Target, bacterial small ribosomal subunit protein bS16: MVKLRLQRTGTKHDPHYRIVAADSRSPRDGKFVDIVGHYHPAQIKEQTTFNKEKILTWLKNGAQPTGTVLNLFKNAGIWAEYKTTLKK

Starting design, a 93-residue minibinder: GFEEMYRTIRRYFRLTERLLKRAKSPKNKEAARIMLNKIRYIRNQIEAIERYLKEHPDEVSEDEKEEMSSLADDLMEKMKRNYRRLRRKVLSE

Folding the sequences together gives this model.
Amino acid sequence: MVKLRLQRTGTKHDPHYRIVAADSRSPRDGKFVDIVGHYHPAQIKEQTTFNKEKILTWLKNGAQPTGTVLNLFKNAGIWAEYKTTLKK
Amino acid sequence: GFEEMYRTIRRYFRLTERLLKRAKSPKNKEAARIMLNKIRYIRNQIEAIERYLKEHPDEVSEDEKEEMSSLADDLMEKMKRNYRRLRRKVLSE
Repeated sequence: MVKLRLQRTGTKHDPHYRIVAADSRSPRDGKFVDIVGHYHPAQIKEQTTFNKEKILTWLKNGAQPTGTVLNLFKNAGIWAEYKTTLKK
Repeated sequence: GFEEMYRTIRRYFRLTERLLKRAKSPKNKEAARIMLNKIRYIRNQIEAIERYLKEHPDEVSEDEKEEMSSLADDLMEKMKRNYRRLRRKVLSE
């Protein structure tokens, strides 16, 4: 099962996260299959960058976002867009 | 837990309101307004984490709990650091 999860990078005082697609059996800081975005909680502006096309493709293929990634997708409108594709 | 984080967020919101009132320059007033909005964003993210845990009590793995905790800690530390930086700018006027 593929998960869409945060991979923490950056320093203790300047945290940065990648949003990655990874096998759920892989270690948290281990191998990933794809990078679909970035999240910079320490920045005032442009805290997230999303590759929406990649995200929607992974979601359609059954990838499951963690709670924190799901929240980011909801705030960006990506989750609502994905849900409309399911109603067809 | 969450109540302690909310109490800290409220304290920093009030402290930042005081800096807005004290700030003399338009640049520092704007920075304080931006900081107030950032504190609201942080509160909303912490609330979203708490809501998710309440809605999925048996579905959150240990790895996911660590992800949530790490993010919550980063958000809280960002708030404190940004406040200290703003305070220095305002008090140096």

The binder's helix 3 lies across the target's strand residues Leu6, Arg8 and Tyr17 and nearby loops. Its helix 2 meets target Tyr39, the Ile44 loop and the helix bearing Asn71. All structures and binding outcomes here are computed predictions, with no measurements behind them.

## Trial 1: E64Q

What does E64Q do to binding?

Prediction: It weakens binding. Binder Glu64 rests against target Thr66 and hydrogen-bonds to the Gly67 backbone. The variant has no reliable pose, but a neutral amide may suit that backbone less than a carboxylate.

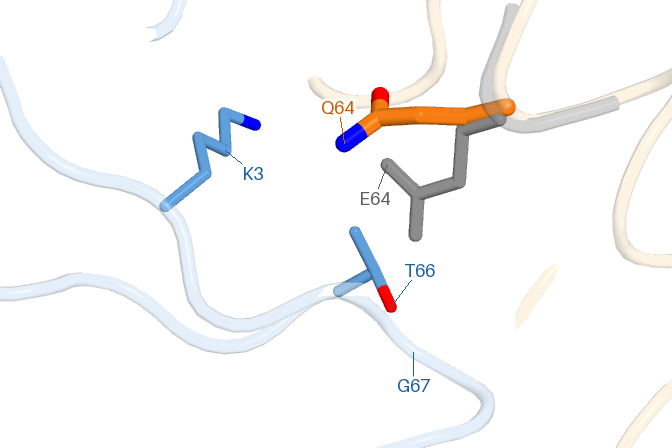
E64Q overlaid on the earlier pose, with the old side chain gray, the new orange, and target Lys3, Thr66 and Gly67 blue. Only one of the repeated predictions is pictured each time, with dashes for its possible hydrogen bonds; the discussion ignores those that don't recur across predictions.

## Trial 2: E64D

Is E64D a gain-of-affinity mutation?

Prediction: No, it reduces affinity. Aspartate keeps the charge but may reach target Gly67 less easily in this design. The pose is too uncertain to tell.

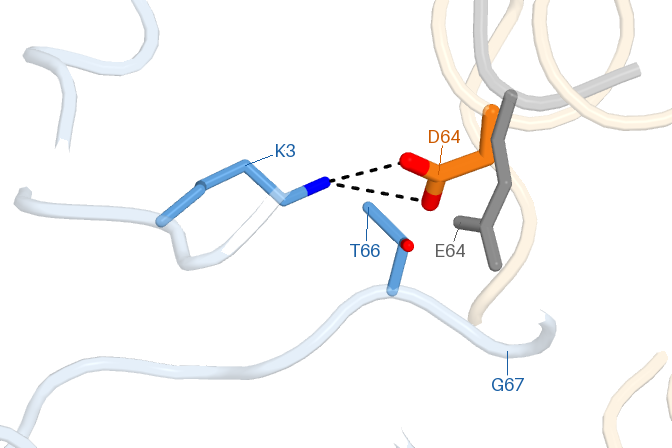
E64D near target Lys3, Thr66 and Gly67.

## Trial 3: E66V

Is the E66V variant a stronger binder than the running best, or a weaker one?

Prediction: A weaker one. Valine cannot form binder Glu66's salt bridge to target Arg28, which may matter when nothing replaces it. No dependable pose emerges.

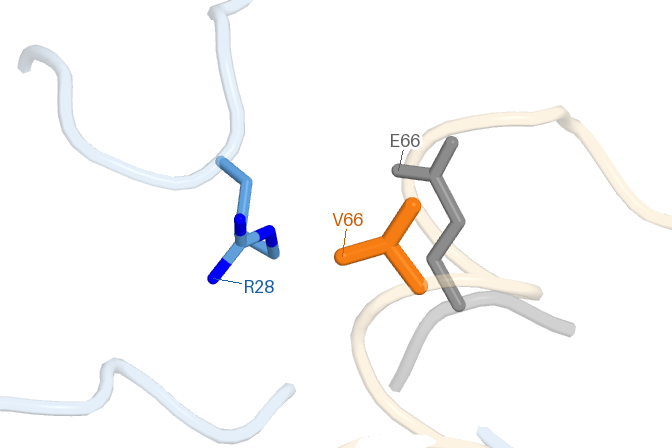
E66V beside target Arg28.

## Trial 4: R81N

What does R81N do to binding?

Prediction: It weakens binding. Binder Arg81 lies against target His13 and hydrogen-bonds to its backbone. Asparagine may be too short for this, though its placement is unresolved.

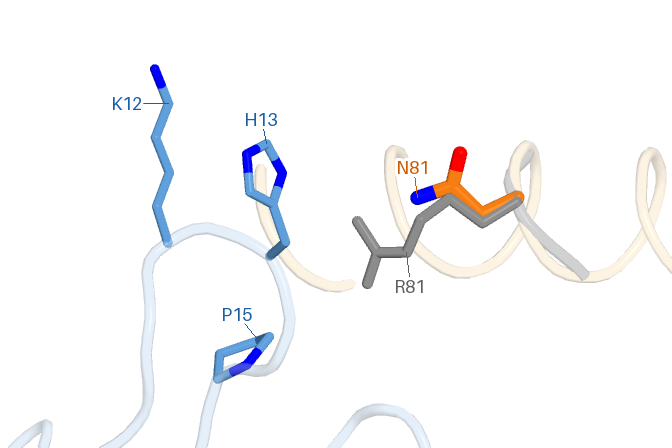
R81N near target Lys12, His13 and Pro15.

## Trial 5: E64Y

Does E64Y raise affinity?

Prediction: No, affinity falls. A bulky neutral ring replaces the carboxylate beside target Thr66 and Gly67, plausibly a poor fit, and the binder cannot be placed with confidence. The starting design remains the running best.

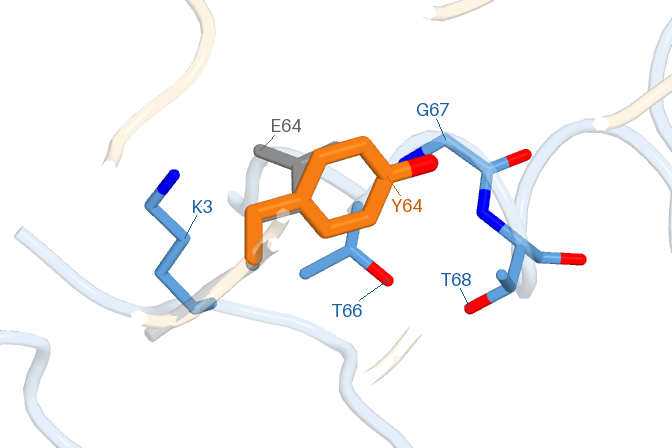
E64Y overlaid on the earlier pose, with target Lys3, Thr66, Gly67 and Thr68.

## Trial 6: I34D and I49M

Do I34D and I49M together make a stronger binder or a weaker one?

Prediction: A far stronger binder, and both mutations carry forward. Binder Asp34 sits against target Ile44, as isoleucine did. Binder Met49 grazes target Thr68, whereas Ile49 had no steady contact. New hydrogen bonds join binder Lys38 to the target's Pro41 backbone, and the binder's Leu71 backbone to target Tyr17. Better overall seating may explain the gain, but neither mutation can be credited alone.

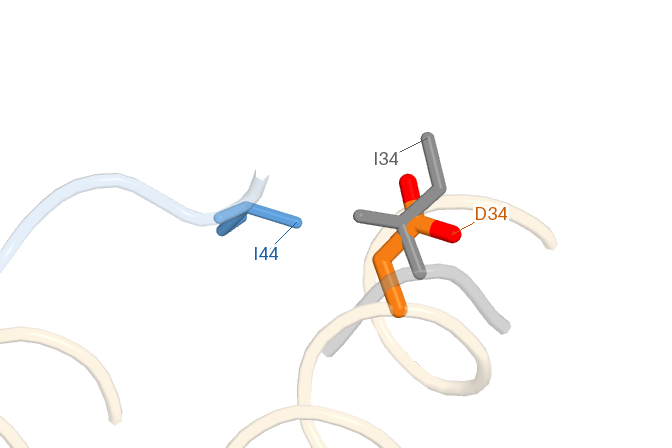
I34D beside target Ile44.

## Trial 7: E67D and L75K

What do E67D and L75K do to binding?

Prediction: They weaken it greatly. Binder Glu67 hydrogen-bonds to target Thr66, Thr68 and the Leu6 backbone, while binder Leu75 covers target Pro41. The variant lacks a reliable pose. Shortening the acid, putting charge on a nonpolar contact, or both could be responsible.

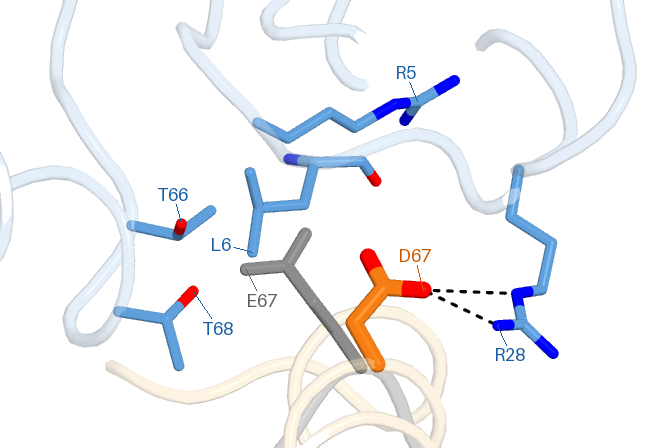
E67D among target Arg5, Leu6, Arg28, Thr66 and Thr68.

## Trial 8: L71G

Is L71G a gain-of-affinity mutation?

Prediction: No, affinity drops sharply. Binder Leu71 nestles among target Tyr17, Tyr39, Pro41 and Thr68. Glycine removes the side chain entirely and may also loosen the helix; no convincing pose remains.

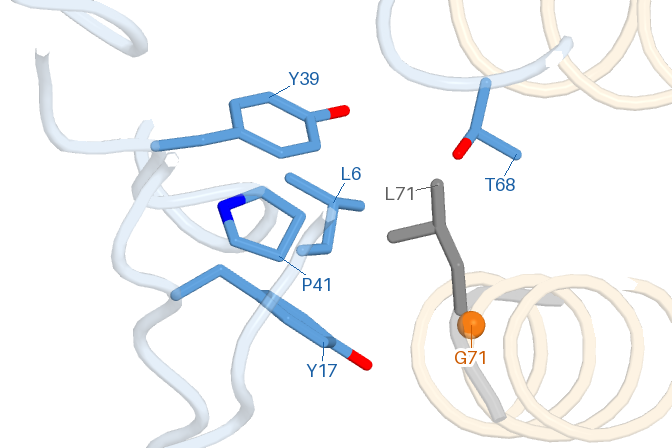
L71G overlaid on the earlier pose, with target Leu6, Tyr17, Tyr39, Pro41 and Thr68.

## Trial 9: K38W and E64H

With K38W and E64H, is the binder stronger or weaker than the running best?

Prediction: Weaker. Binder Trp38 keeps lysine's hydrogen bond to the target's Pro41 backbone, loses that to Gln43, and leans on Ala42 and Ile44. Binder His64 still touches target Thr66 but loses the Gly67 bond. That loss is a plausible cause, though the mutations are not separated.

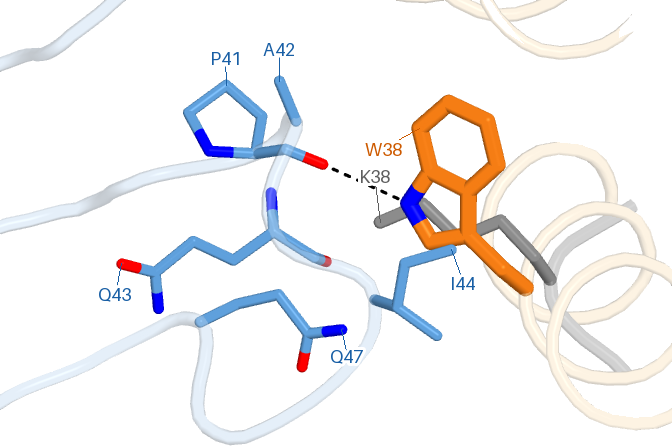
K38W beside target Pro41 through Ile44 and Gln47.

## Trial 10: K38R and E64I

What do K38R and E64I do to binding?

Prediction: They weaken it severely. Binder Ile64 has no side-chain group to hydrogen-bond with target Gly67, and binder Arg38 may not reproduce lysine's bonds to target Pro41 and Gln43. The pose is uncertain, and either mutation could contribute.

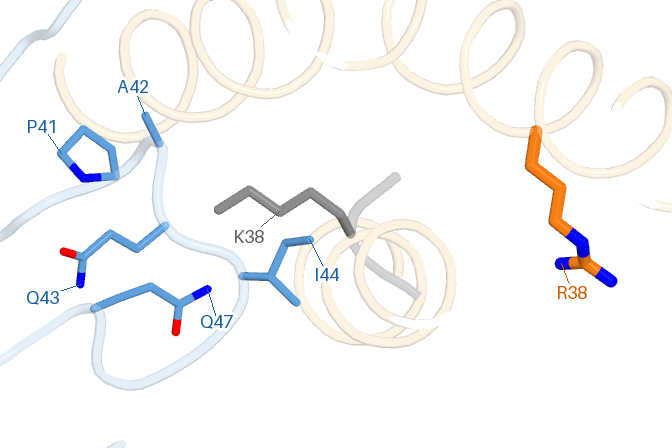
K38R overlaid on the earlier pose, with target Pro41 through Ile44 and Gln47.

## Trial 11: D34N and E66V

Do D34N and E66V raise affinity?

Prediction: No, it is about unchanged, and neither is kept. Binder Asn34 only brushes target Ile44. Binder Val66 still touches target Arg28 without the salt bridge, which binder Asp63 now supplies. That handover may explain why E66V is tolerated here, unlike in trial 3.

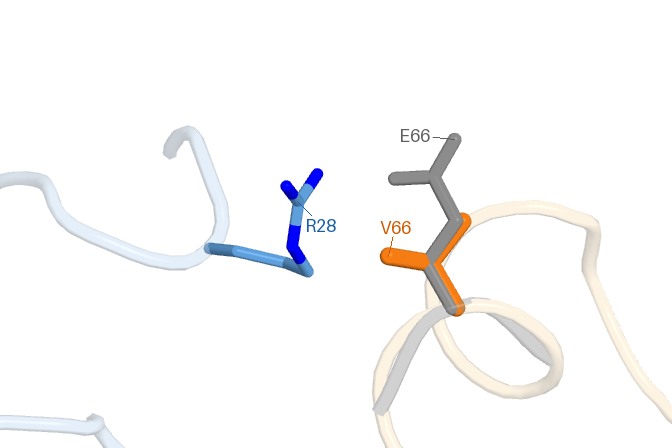
E66V beside target Arg28.

## Trial 12: K78A

Which better describes the K78A variant: a stronger binder or a weaker one?

Prediction: A much stronger binder, and the new running best. Binder Ala78 keeps lysine's contact with target Ala42. Elsewhere, binder Asp34 gains a salt bridge to target Lys45 and binder Lys38 a hydrogen bond to target Gln47, while binder Tyr41 and Gln45 lose bonds to target Tyr39 and Asn71. Shedding a long, positive side chain may help the helix settle against this basic target.

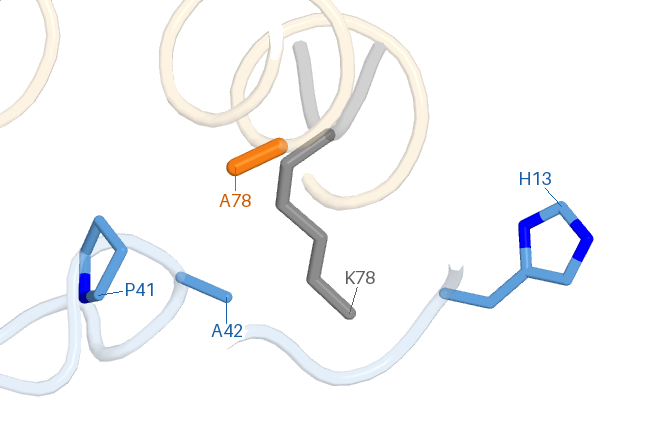
K78A near target His13, Pro41 and Ala42.

## Trial 13: K38Y

What does K38Y do to binding?

Prediction: It strengthens binding and carries forward. Binder Tyr38 retains the target's Pro41 backbone bond and Ile44 contact, giving up bonds to Gln43 and Gln47 while adding contact with Ala42. The ring may cover this loop better. Nearby, binder Tyr41 regains target Tyr39, and binder Gln45 leaves it to replace binder Asn44 in bonding to target Asn71 and Asn75.

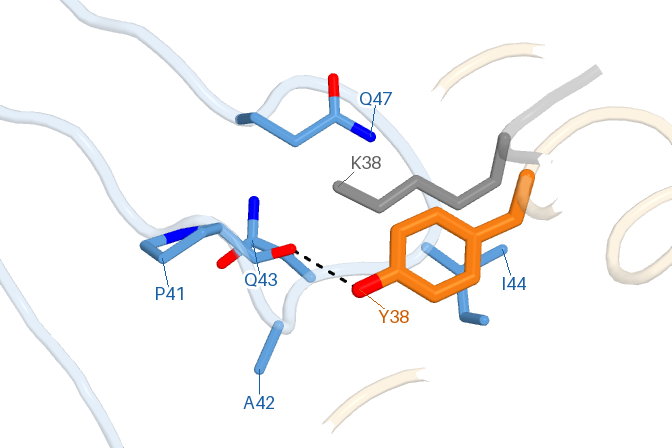
K38Y beside target Pro41 through Ile44 and Gln47.

## Trial 14: E64D and L71A

Do E64D and L71A bring a gain in affinity?

Prediction: No, affinity stays about level, and neither is kept. Binder Asp64 preserves the contacts with target Thr66 and Gly67, so the shorter acid can serve in this setting. Binder Ala71 only skims target Tyr17 and Thr68. New contacts, including binder Tyr52 against target Leu70, may offset the lost packing.

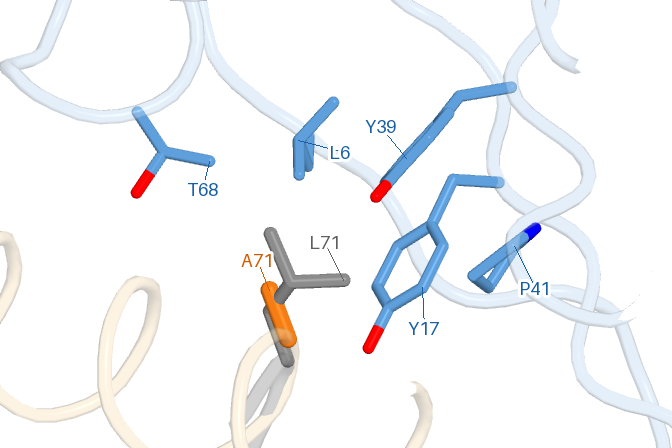
L71A among target Leu6, Tyr17, Tyr39, Pro41 and Thr68.

## Trial 15: Y38W and E67Y

Do Y38W and E67Y give a stronger binder than the running best, or a weaker one?

Prediction: A far weaker one. Binder Trp38 keeps tyrosine's loop contacts. Binder Tyr67 reaches target Arg8, Tyr17 and Arg28 but forfeits glutamate's hydrogen bonds to Leu6, Thr66 and Thr68. That lost network seems the likelier cause, although neither mutation is tested alone.

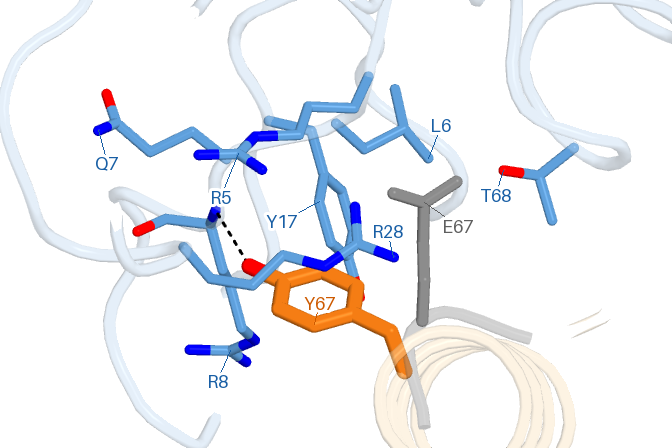
E67Y among target Arg5 through Arg8, Tyr17, Arg28 and Thr68.

## Trial 16: Q45M

What does Q45M do to binding?

Prediction: Nothing notable; binding holds steady, and the mutation is not kept. Binder Gln45's hydrogen bonds to target Asn71 and Asn75 give way to methionine's nonpolar contact with target Leu72, apparently an even trade.

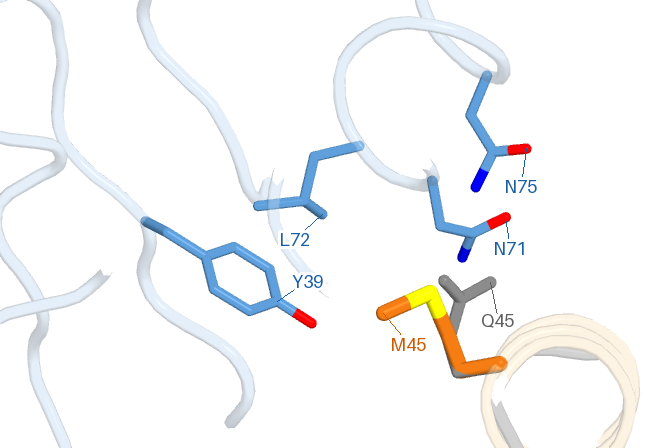
Q45M near target Tyr39, Asn71, Leu72 and Asn75.

## What this target wants

The best design, from trial 13, carries I34D, K38Y, I49M and K78A and is predicted to bind far better than the start.

Final design: GFEEMYRTIRRYFRLTERLLKRAKSPKNKEAARDMLNYIRYIRNQIEAMERYLKEHPDEVSEDEKEEMSSLADDLMEAMKRNYRRLRRKVLSE

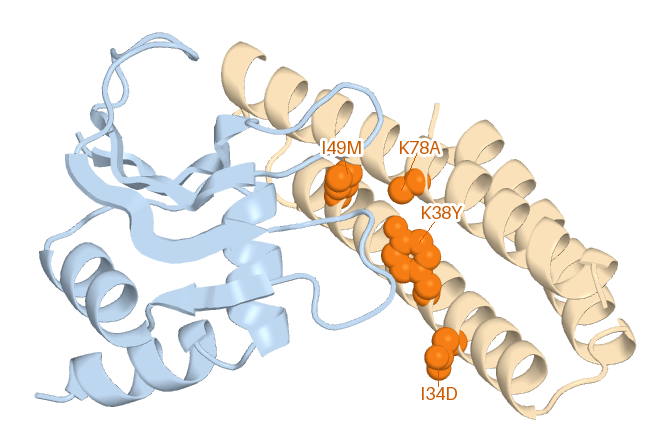
The final complex, with the target pale blue, the binder pale orange and the mutated side chains as orange spheres.

On binder helix 3, the predictions favor acids: Glu67 for target Leu6, Thr66 and Thr68, a carboxylate at 64 (most dependably glutamate) for the target's Gly67 backbone, and a partner such as Glu66 for target Arg28. They also favor small, neutral Ala78 against target Ala42 and long Arg81 beside target His13. Binder Leu71 and Leu75 supply nonpolar packing. Binder Asp74 pairs with target Arg8 but is never varied.

On helix 2, they favor Tyr38 against the target's Pro41 loop and, as a pair, Met49 with Asp34, which faces target Lys45. Binder position 45 accepts glutamine or methionine.

The predictions argue against glycine at binder position 71, asparagine at 81 and non-acidic residues at 64. Replacing Glu67 or putting charge at 75 also looks unfavorable, though that evidence comes only from paired mutations.